The target is Cupin 2 conserved barrel domain protein, from Archaea.

Target sequence: MKIFDVIDEMKGMQPAEGTKSNLLYQADEFKIRRIGLSPRDEILPCRMASNVVFYVVAGSAEVSVDGVRNYLCEGKCLVTGPATLSMKSEEGATILGIQISKM

Starting minibinder sequence: SNAREKYIAELEKLFKEIFDKEEELDKLIKEVKDEKKKEEFKKLLKELNDKVESHFNKKEIDPNELKKIIEALKELIKEVKAN

Predicted structure:
Amino acid sequence: MKIFDVIDEMKGMQPAEGTKSNLLYQADEFKIRRIGLSPRDEILPCRMASNVVFYVVAGSAEVSVDGVRNYLCEGKCLVTGPATLSMKSEEGATILGIQISKM
Amino acid sequence: SNAREKYIAELEKLFKEIFDKEEELDKLIKEVKDEKKKEEFKKLLKELNDKVESHFNKKEIDPNELKKIIEALKELIKEVKAN
């Protein structure tokens, strides 16, 4: 059993260094990430072969799924199958990401 | 024209090609009759996919690294078709 705090523990002191994606948990069956985006930050396109859940814990982000843009504010949850994913955030965001393996 | 836009478009194109190759492999591996070889091919595909996903949230993604993965996927397709 593991418990981790998804809400930003180091609020804004060193935003460029400590708020990027962290792999919180990794198993063969799934992975959990905390994704931190500073204002006007982005995540470059990347192909994910797994089912993915993104939950916006704080702030807002625009999540692109195979080129289709989806605006997500706090409390929104996006679920997608395998896709090319990217993100942008004008105001900054903290996002919980879960990858569920197909293989 | 805008160099960043061209860079992003190139990444999207390369990831689309990776997706297409992975989907082709999924179909081909299903047709493999030797269960031991089938599991070996599944493992190799997973290893390549892990390399693809390792690029998530990197500040920079080298298109040449994605091209190397595409070549490895092409080689695996040939290997699966030979069995």
């Amino acid at each position: 059993m593991k418990i981790f705090d998804v809400i930003d523990e180091m609020k804004g002191m060193q935003p460029a260094e400590g708020t990027k994606s962290n792999l919180l948990y990794q198993a063969d069956e799934f992975k959990i990430r905390r994704i931190g985006l500073s204002p006007r930050d982005e995540i470059l396109p990347c192909r994910m072969a797994s089912n993915v859940v993104f939950y916006v814990v704080a702030g807002s982000a625009e999540v692109s799924v195979d080129g289709v843009r989806n605006y997500l504010c706090e409390g929104k949850c996006l679920v997608t199958g395998p896709a090319t994913l990217s993100m942008k955030s004008e105001e900054g965001a903290t996002i919980l990401g879960i990858q569920i393996s197909k293989m | 024209s805008n160099a960043r836009e061209k860079y992003i478009a190139e990444l999207e194109k390369l990831f689309k090609e990776i997706f297409d190759k992975e989907e082709e492999l999924d179909k081909l591996i299903k047709e493999v009759k030797d269960e031991k070889k089938k599991e070996e091919f599944k493992k190799l595909l997973k290893e390549l996919n892990d390399k693809v996903e390792s690029h998530f949230n990197k500040k920079e993604i080298d298109p040449n690294e994605l091209k190397k993965i595409i070549e490895a996927l092409k080689e695996l397709i040939k290997e699966v078709k030979a069995n």

All structures and binding outcomes here are computed predictions, not laboratory measurements.

Round 1 makes N57G in the loop after the binder's second helix. Computed binding goes up sharply. N57 rests against target S21 and I43, whereas G57 hydrogen bonds through its backbone to target T19 and the backbone of K20. Nearby, binder K59 gains a backbone hydrogen bond with target G18, and binder F56 reaches target F54. Glycine has no side chain and bends easily, which probably lets the loop settle against the target. N57G is carried forward in the parent, the best design so far.

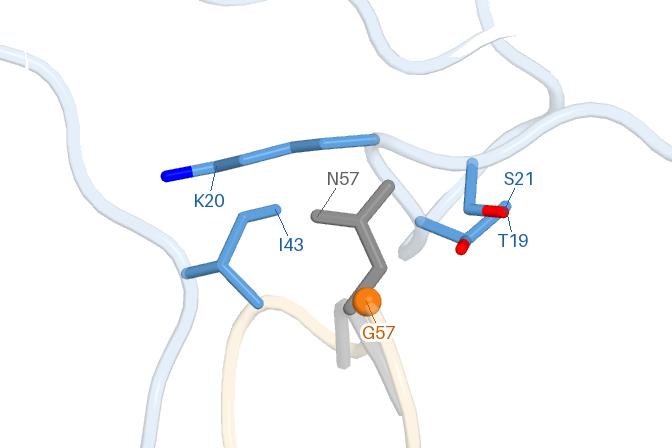
N57G beside target T19, K20, S21 and I43, with the old side chain in gray, the new one in orange and target residues in blue. In every panel, a dashed line is a polar contact in that particular model; the description keeps to bonds found in a majority of the models.

Round 2 tries K46V in the second helix, and predicted binding stays about the same. Both lysine and valine lie against target M103, so either may supply enough nonpolar surface there. A salt bridge appears between binder E53 and target K31 without an evident benefit. The parent keeps K46.

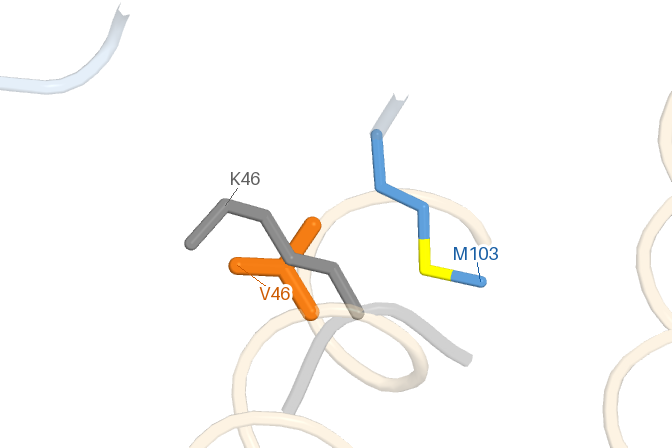
K46V next to target M103.

Round 3 places G57W in the loop. By the model, this design is far less likely to bind. Tryptophan preserves the backbone hydrogen bonds to target T19 and K20 and adds contact with S21, R33, I35 and I43. However, binder F56 loses target S21, binder F15 loses target R47, and binder E53 loses its hydrogen bond to the backbone of target A49. The bulky ring seems to make its contacts at the expense of the wider fit, and G57 stays.

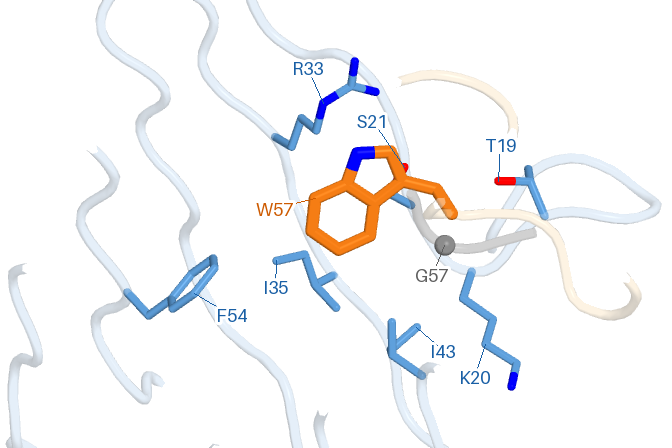
G57W among target T19, K20, S21, R33, I35, I43 and F54.

Round 4 introduces N49E in the second helix, and predicted binding is stronger. Asparagine only grazes target A49, while glutamate sits against it and forms a salt bridge with target K102. Salt bridges also appear from binder E22 to target R47 and from binder D26 to target K102. A longer, negatively charged side chain plausibly suits this positive patch. The parent now carries N57G+N49E.

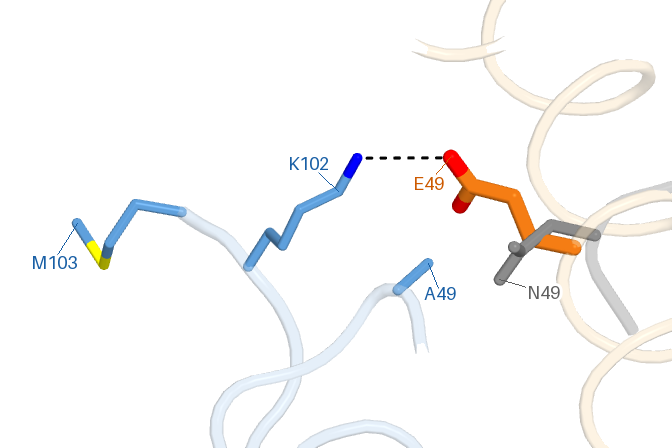
N49E with target A49, K102 and M103.

Round 5 tests K58Y in the loop. Computed binding drops steeply. Lysine makes only glancing contact with target G18, T19 and L44. Tyrosine adds a hydrogen bond to the backbone of T19, but binder F56 loses touch with target S21. The ring may disturb how the loop sits, although these small changes do not explain so large a drop. K58 is retained.

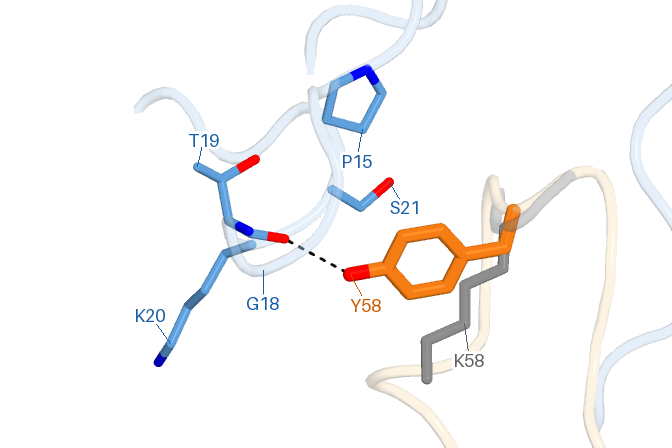
K58Y near target P15, G18, T19, K20 and S21.

Round 6 makes H55S at the end of the second helix, and predicted binding is weaker. Histidine and serine each only brush target C46, so the contacts leave the result unexplained. Histidine might help shape the binder where helix gives way to loop. The parent keeps it.

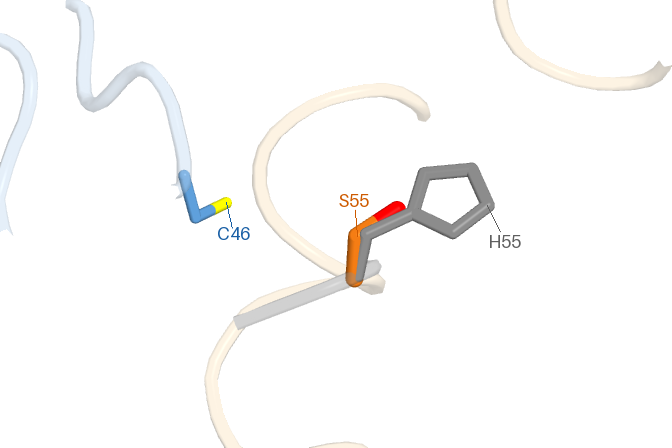
H55S beside target C46.

Round 7 applies G57N, restoring the starting residue in the loop. Computed binding goes down by a wide margin. Asparagine leans on target I43, but the backbone hydrogen bonds to target T19 and K20 vanish, as does the one between binder K59 and target G18. Since tryptophan keeps such bonds and also fares poorly, the likeliest reading is that this position needs glycine's small size or flexibility. G57 remains.

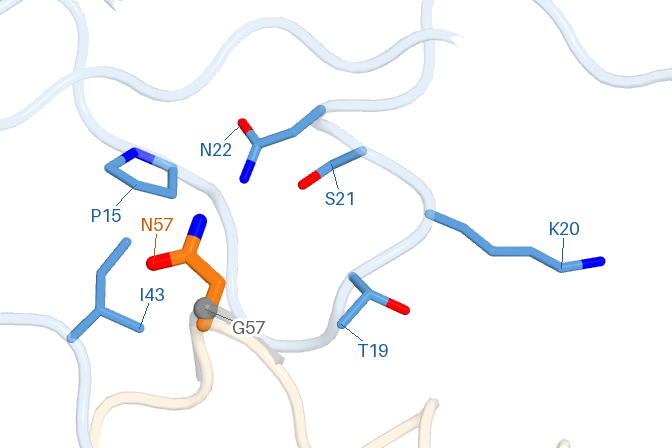
G57N with target T19, K20, S21 and I43 among the surrounding residues.

Round 8 puts E49K in the second helix. The model finds this variant less likely to bind. Lysine still lies against target A49, but cannot form the salt bridge with target K102, and binder D26 loses its bridge to K102 too. Together with the asparagine result, this suggests that negative charge is what makes E49 useful, and the parent holds on to it.

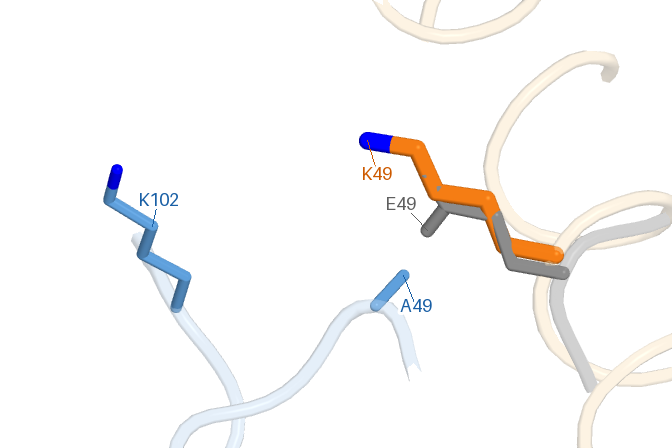
E49K alongside target A49 and K102.

Round 9 turns to the first helix with E22A, and computed binding goes down. Glutamate forms a salt bridge with target R47, whereas alanine has no lasting contact with the target. A new hydrogen bond from binder E53 to target S50 apparently cannot make up for the lost charge pair. E22 stays.

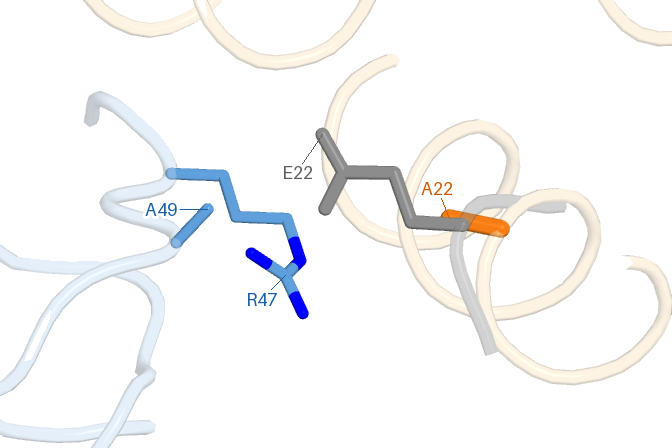
E22A near target R47 and A49.

Round 10 tries F15R in the first helix. Predicted binding is much weaker. Phenylalanine lies across target P45, C46 and R47. With arginine, the model cannot place the binder reliably, so there are no new contacts to interpret. One possible cause is the positive charge brought close to target R47. The mutation is dropped.

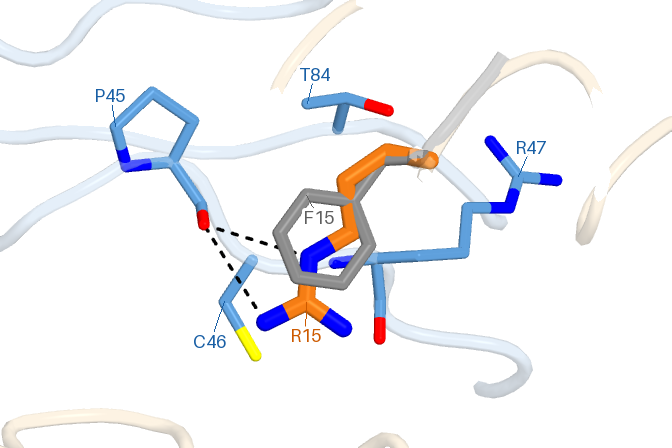
F15R with target P45, C46, R47 and T84.

Round 11 tests F15W at the same position, and computed binding falls. Tryptophan maintains contact with target P45, C46 and R47, reaches T84, and hydrogen bonds to the backbone of P45. Meanwhile, binder L11 comes away from target L44. The larger ring may shift the helix enough to spoil neighboring packing, so extra contacts at one residue are no guarantee of a gain. The parent retains F15.

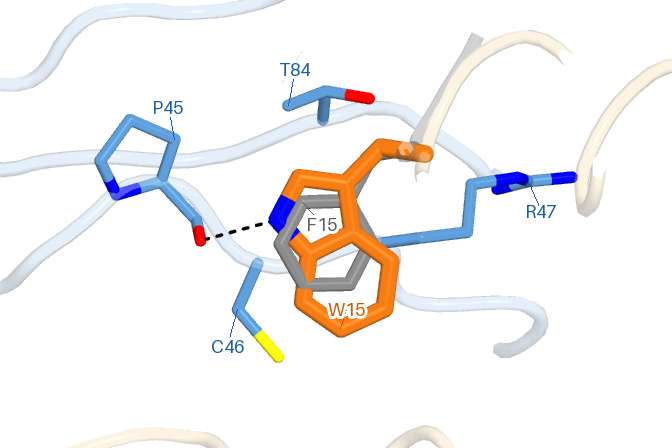
F15W against target P45, C46, R47 and T84.

Round 12 makes F56Y in the loop. The design becomes far less likely to bind, by the model. Phenylalanine nestles among target S21, I35, I43, C46, M48 and F54, a largely nonpolar pocket. Tyrosine keeps most of these neighbors but trades F54 for R33, and binder E53 loses its hydrogen bond to the backbone of target A49. The added hydroxyl is probably too polar or too long for the pocket. F56 is kept.

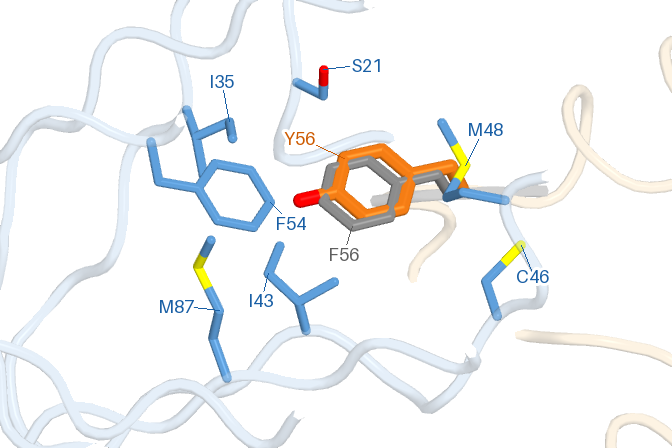
F56Y amid target S21, I35, I43, C46, M48, F54 and M87.

Round 13 introduces E22D in the first helix, and predicted binding weakens. Aspartate has the same charge on a shorter side chain, and it pairs with target K102 instead of R47. Alanine also gives up the R47 bridge, so this position seems to need both the charge and the reach of glutamate. The parent is unchanged.

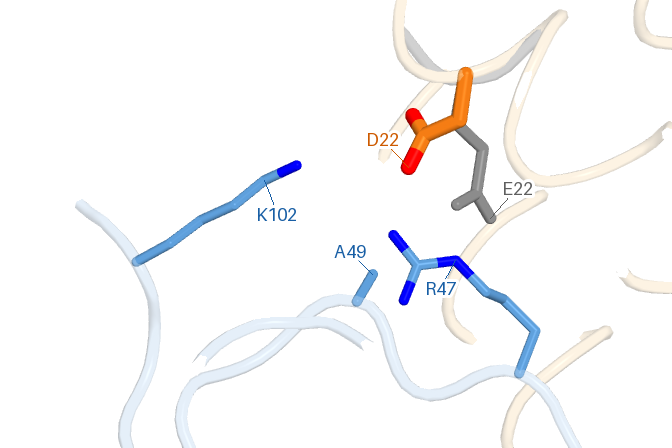
E22D with target R47, A49 and K102.

Round 14 places E53S in the second helix. Computed binding holds roughly level. Glutamate touches target M48 and hydrogen bonds to target Q99 and the backbone of A49 and S50. Serine retains only the M48 contact, and binder E49 loses its salt bridge with target K102. The contacts do not explain why this costs so little, though polar bonds often barely repay the cost of shedding water. E53 stays.

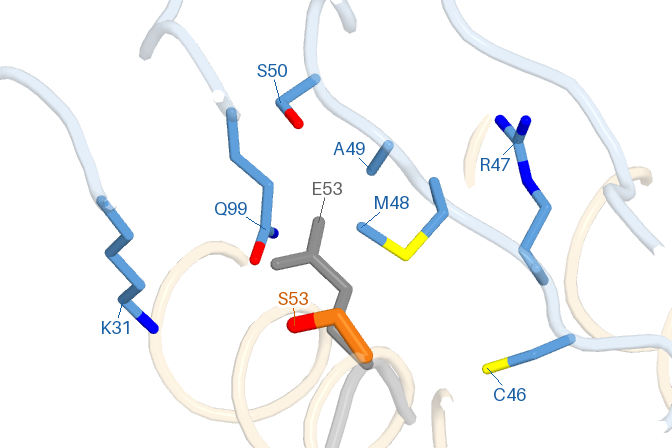
E53S near target K31, M48, A49, S50 and Q99.

Round 15 tries F19G in the first helix, and computed binding goes up. Phenylalanine presses against target R47, which glycine hardly reaches. In the variant, binder I18 meets R47 and binder E23 forms a salt bridge with it. Farther off, binder E53 exchanges its bond to the backbone of target A49 for a salt bridge with target K31, and binder F56 loses target F54. Glycine usually destabilizes a helix, but removing the ring may give R47 access to better partners. The parent becomes N57G+N49E+F19G.

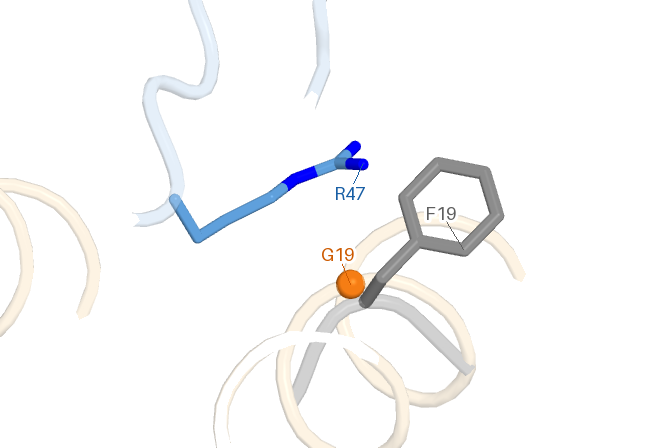
F19G beside target R47.

Round 16 makes E12V in the first helix. Predicted binding is essentially unchanged. Glutamate and valine both rest on target P45, suggesting that this contact does not depend on charge. Binder K59 also gains contact with target K20, to no clear effect. The parent keeps E12.

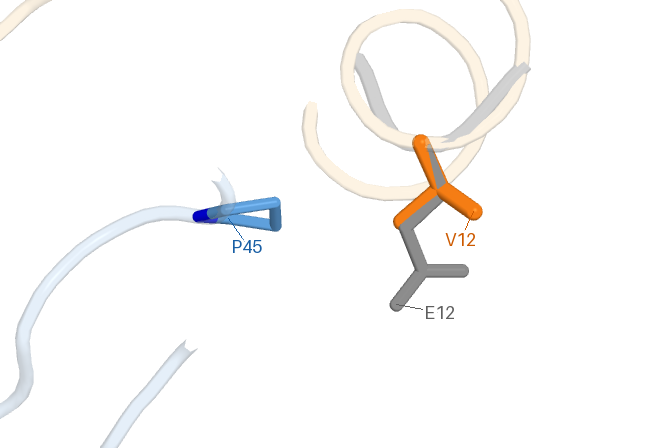
E12V next to target P45.

Round 17 puts F56K in the loop, and computed binding plunges. Lysine still touches target R33, C46 and M48, but gives up the ring's contacts with S21, I35 and I43 and sets a positive charge near that of R33. Binder E53 loses its salt bridges to target K31 and R33, and binder Y7 leaves target L44. As with tyrosine, the pocket appears to tolerate a polar group poorly. F56 remains.

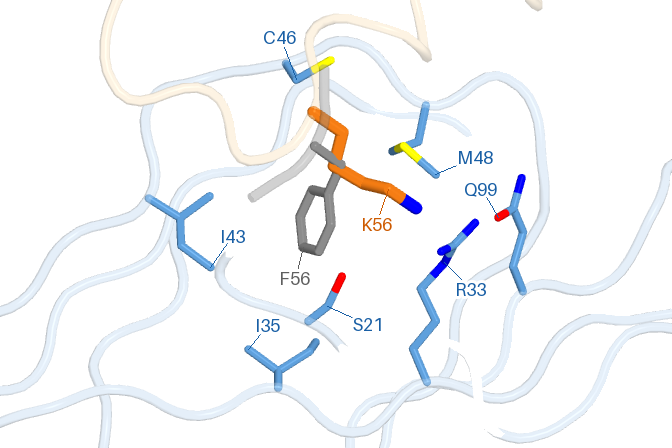
F56K among target S21, R33, I35, I43, C46 and M48.

Round 18 tests F15N in the first helix. By the model, it is about as likely to bind as the parent. Asparagine replaces the ring's packing against target P45 with hydrogen bonds to the backbone of P45 and R47, while touching target C46, R47 and T84. A compact neutral residue can apparently stand in for phenylalanine where the longer arginine and bulkier tryptophan cannot, although those belong to an earlier parent. F15 is kept.

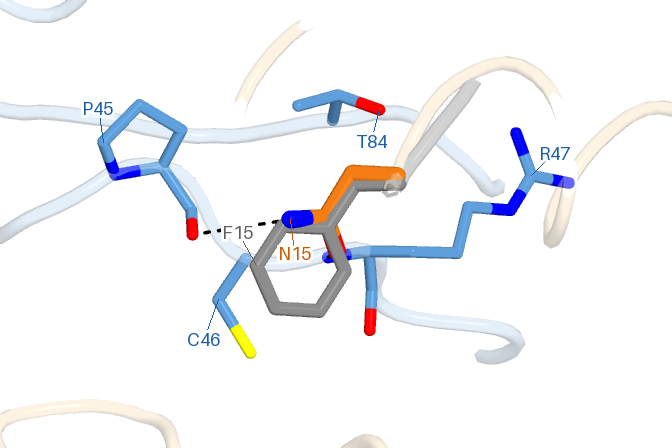
F15N with target P45, C46, R47 and T84.

The best design overall is N57G+N49E+F19G, whose predicted binding is far stronger than that of the start.

Final sequence: SNAREKYIAELEKLFKEIGDKEEELDKLIKEVKDEKKKEEFKKLLKELEDKVESHFGKKEIDPNELKKIIEALKELIKEVKAN

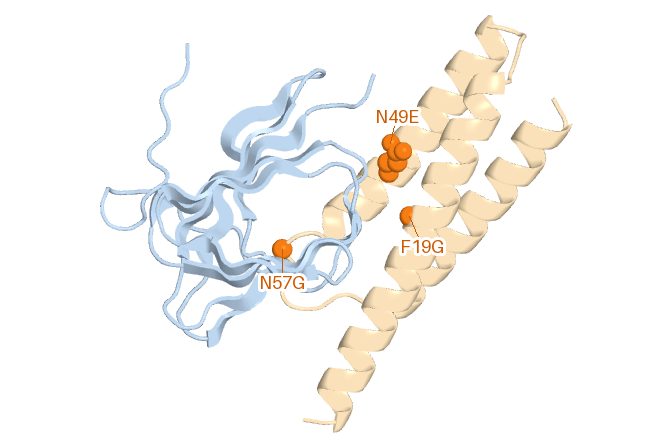
The whole final complex, with the target in pale blue, the binder in pale orange and the side chains that differ from the start as orange spheres.

Against this target, the predictions favor above all a binder loop with phenylalanine at 56 and glycine at 57. The ring fills the pocket around target I35, I43, C46 and M48, while the backbone of binder G57 and K59 bonds to target G18, T19 and K20. Tyrosine or lysine at 56, asparagine or tryptophan at 57, and tyrosine at 58 all carry large predicted penalties.

Along the first helix, binder Y7, I8, L11 and F15 cover target L44 through R47, and binder R4 pairs with target E42, though of these only position 15 is varied. There the model prefers a neutral residue of moderate size, phenylalanine or asparagine, over tryptophan and especially arginine. At binder position 19, it prefers glycine to phenylalanine, probably to leave room around target R47.

The predictions also favor acidic residues facing target R47 and K102, particularly glutamate at binder positions 22 and 49, accompanied by E23 and D26. Shortening E22, or removing or reversing the charge of E49, lowers computed binding, as does serine in place of binder H55. Binder positions 12, 46 and 53 look more forgiving, accepting valine, valine and serine respectively with little predicted change.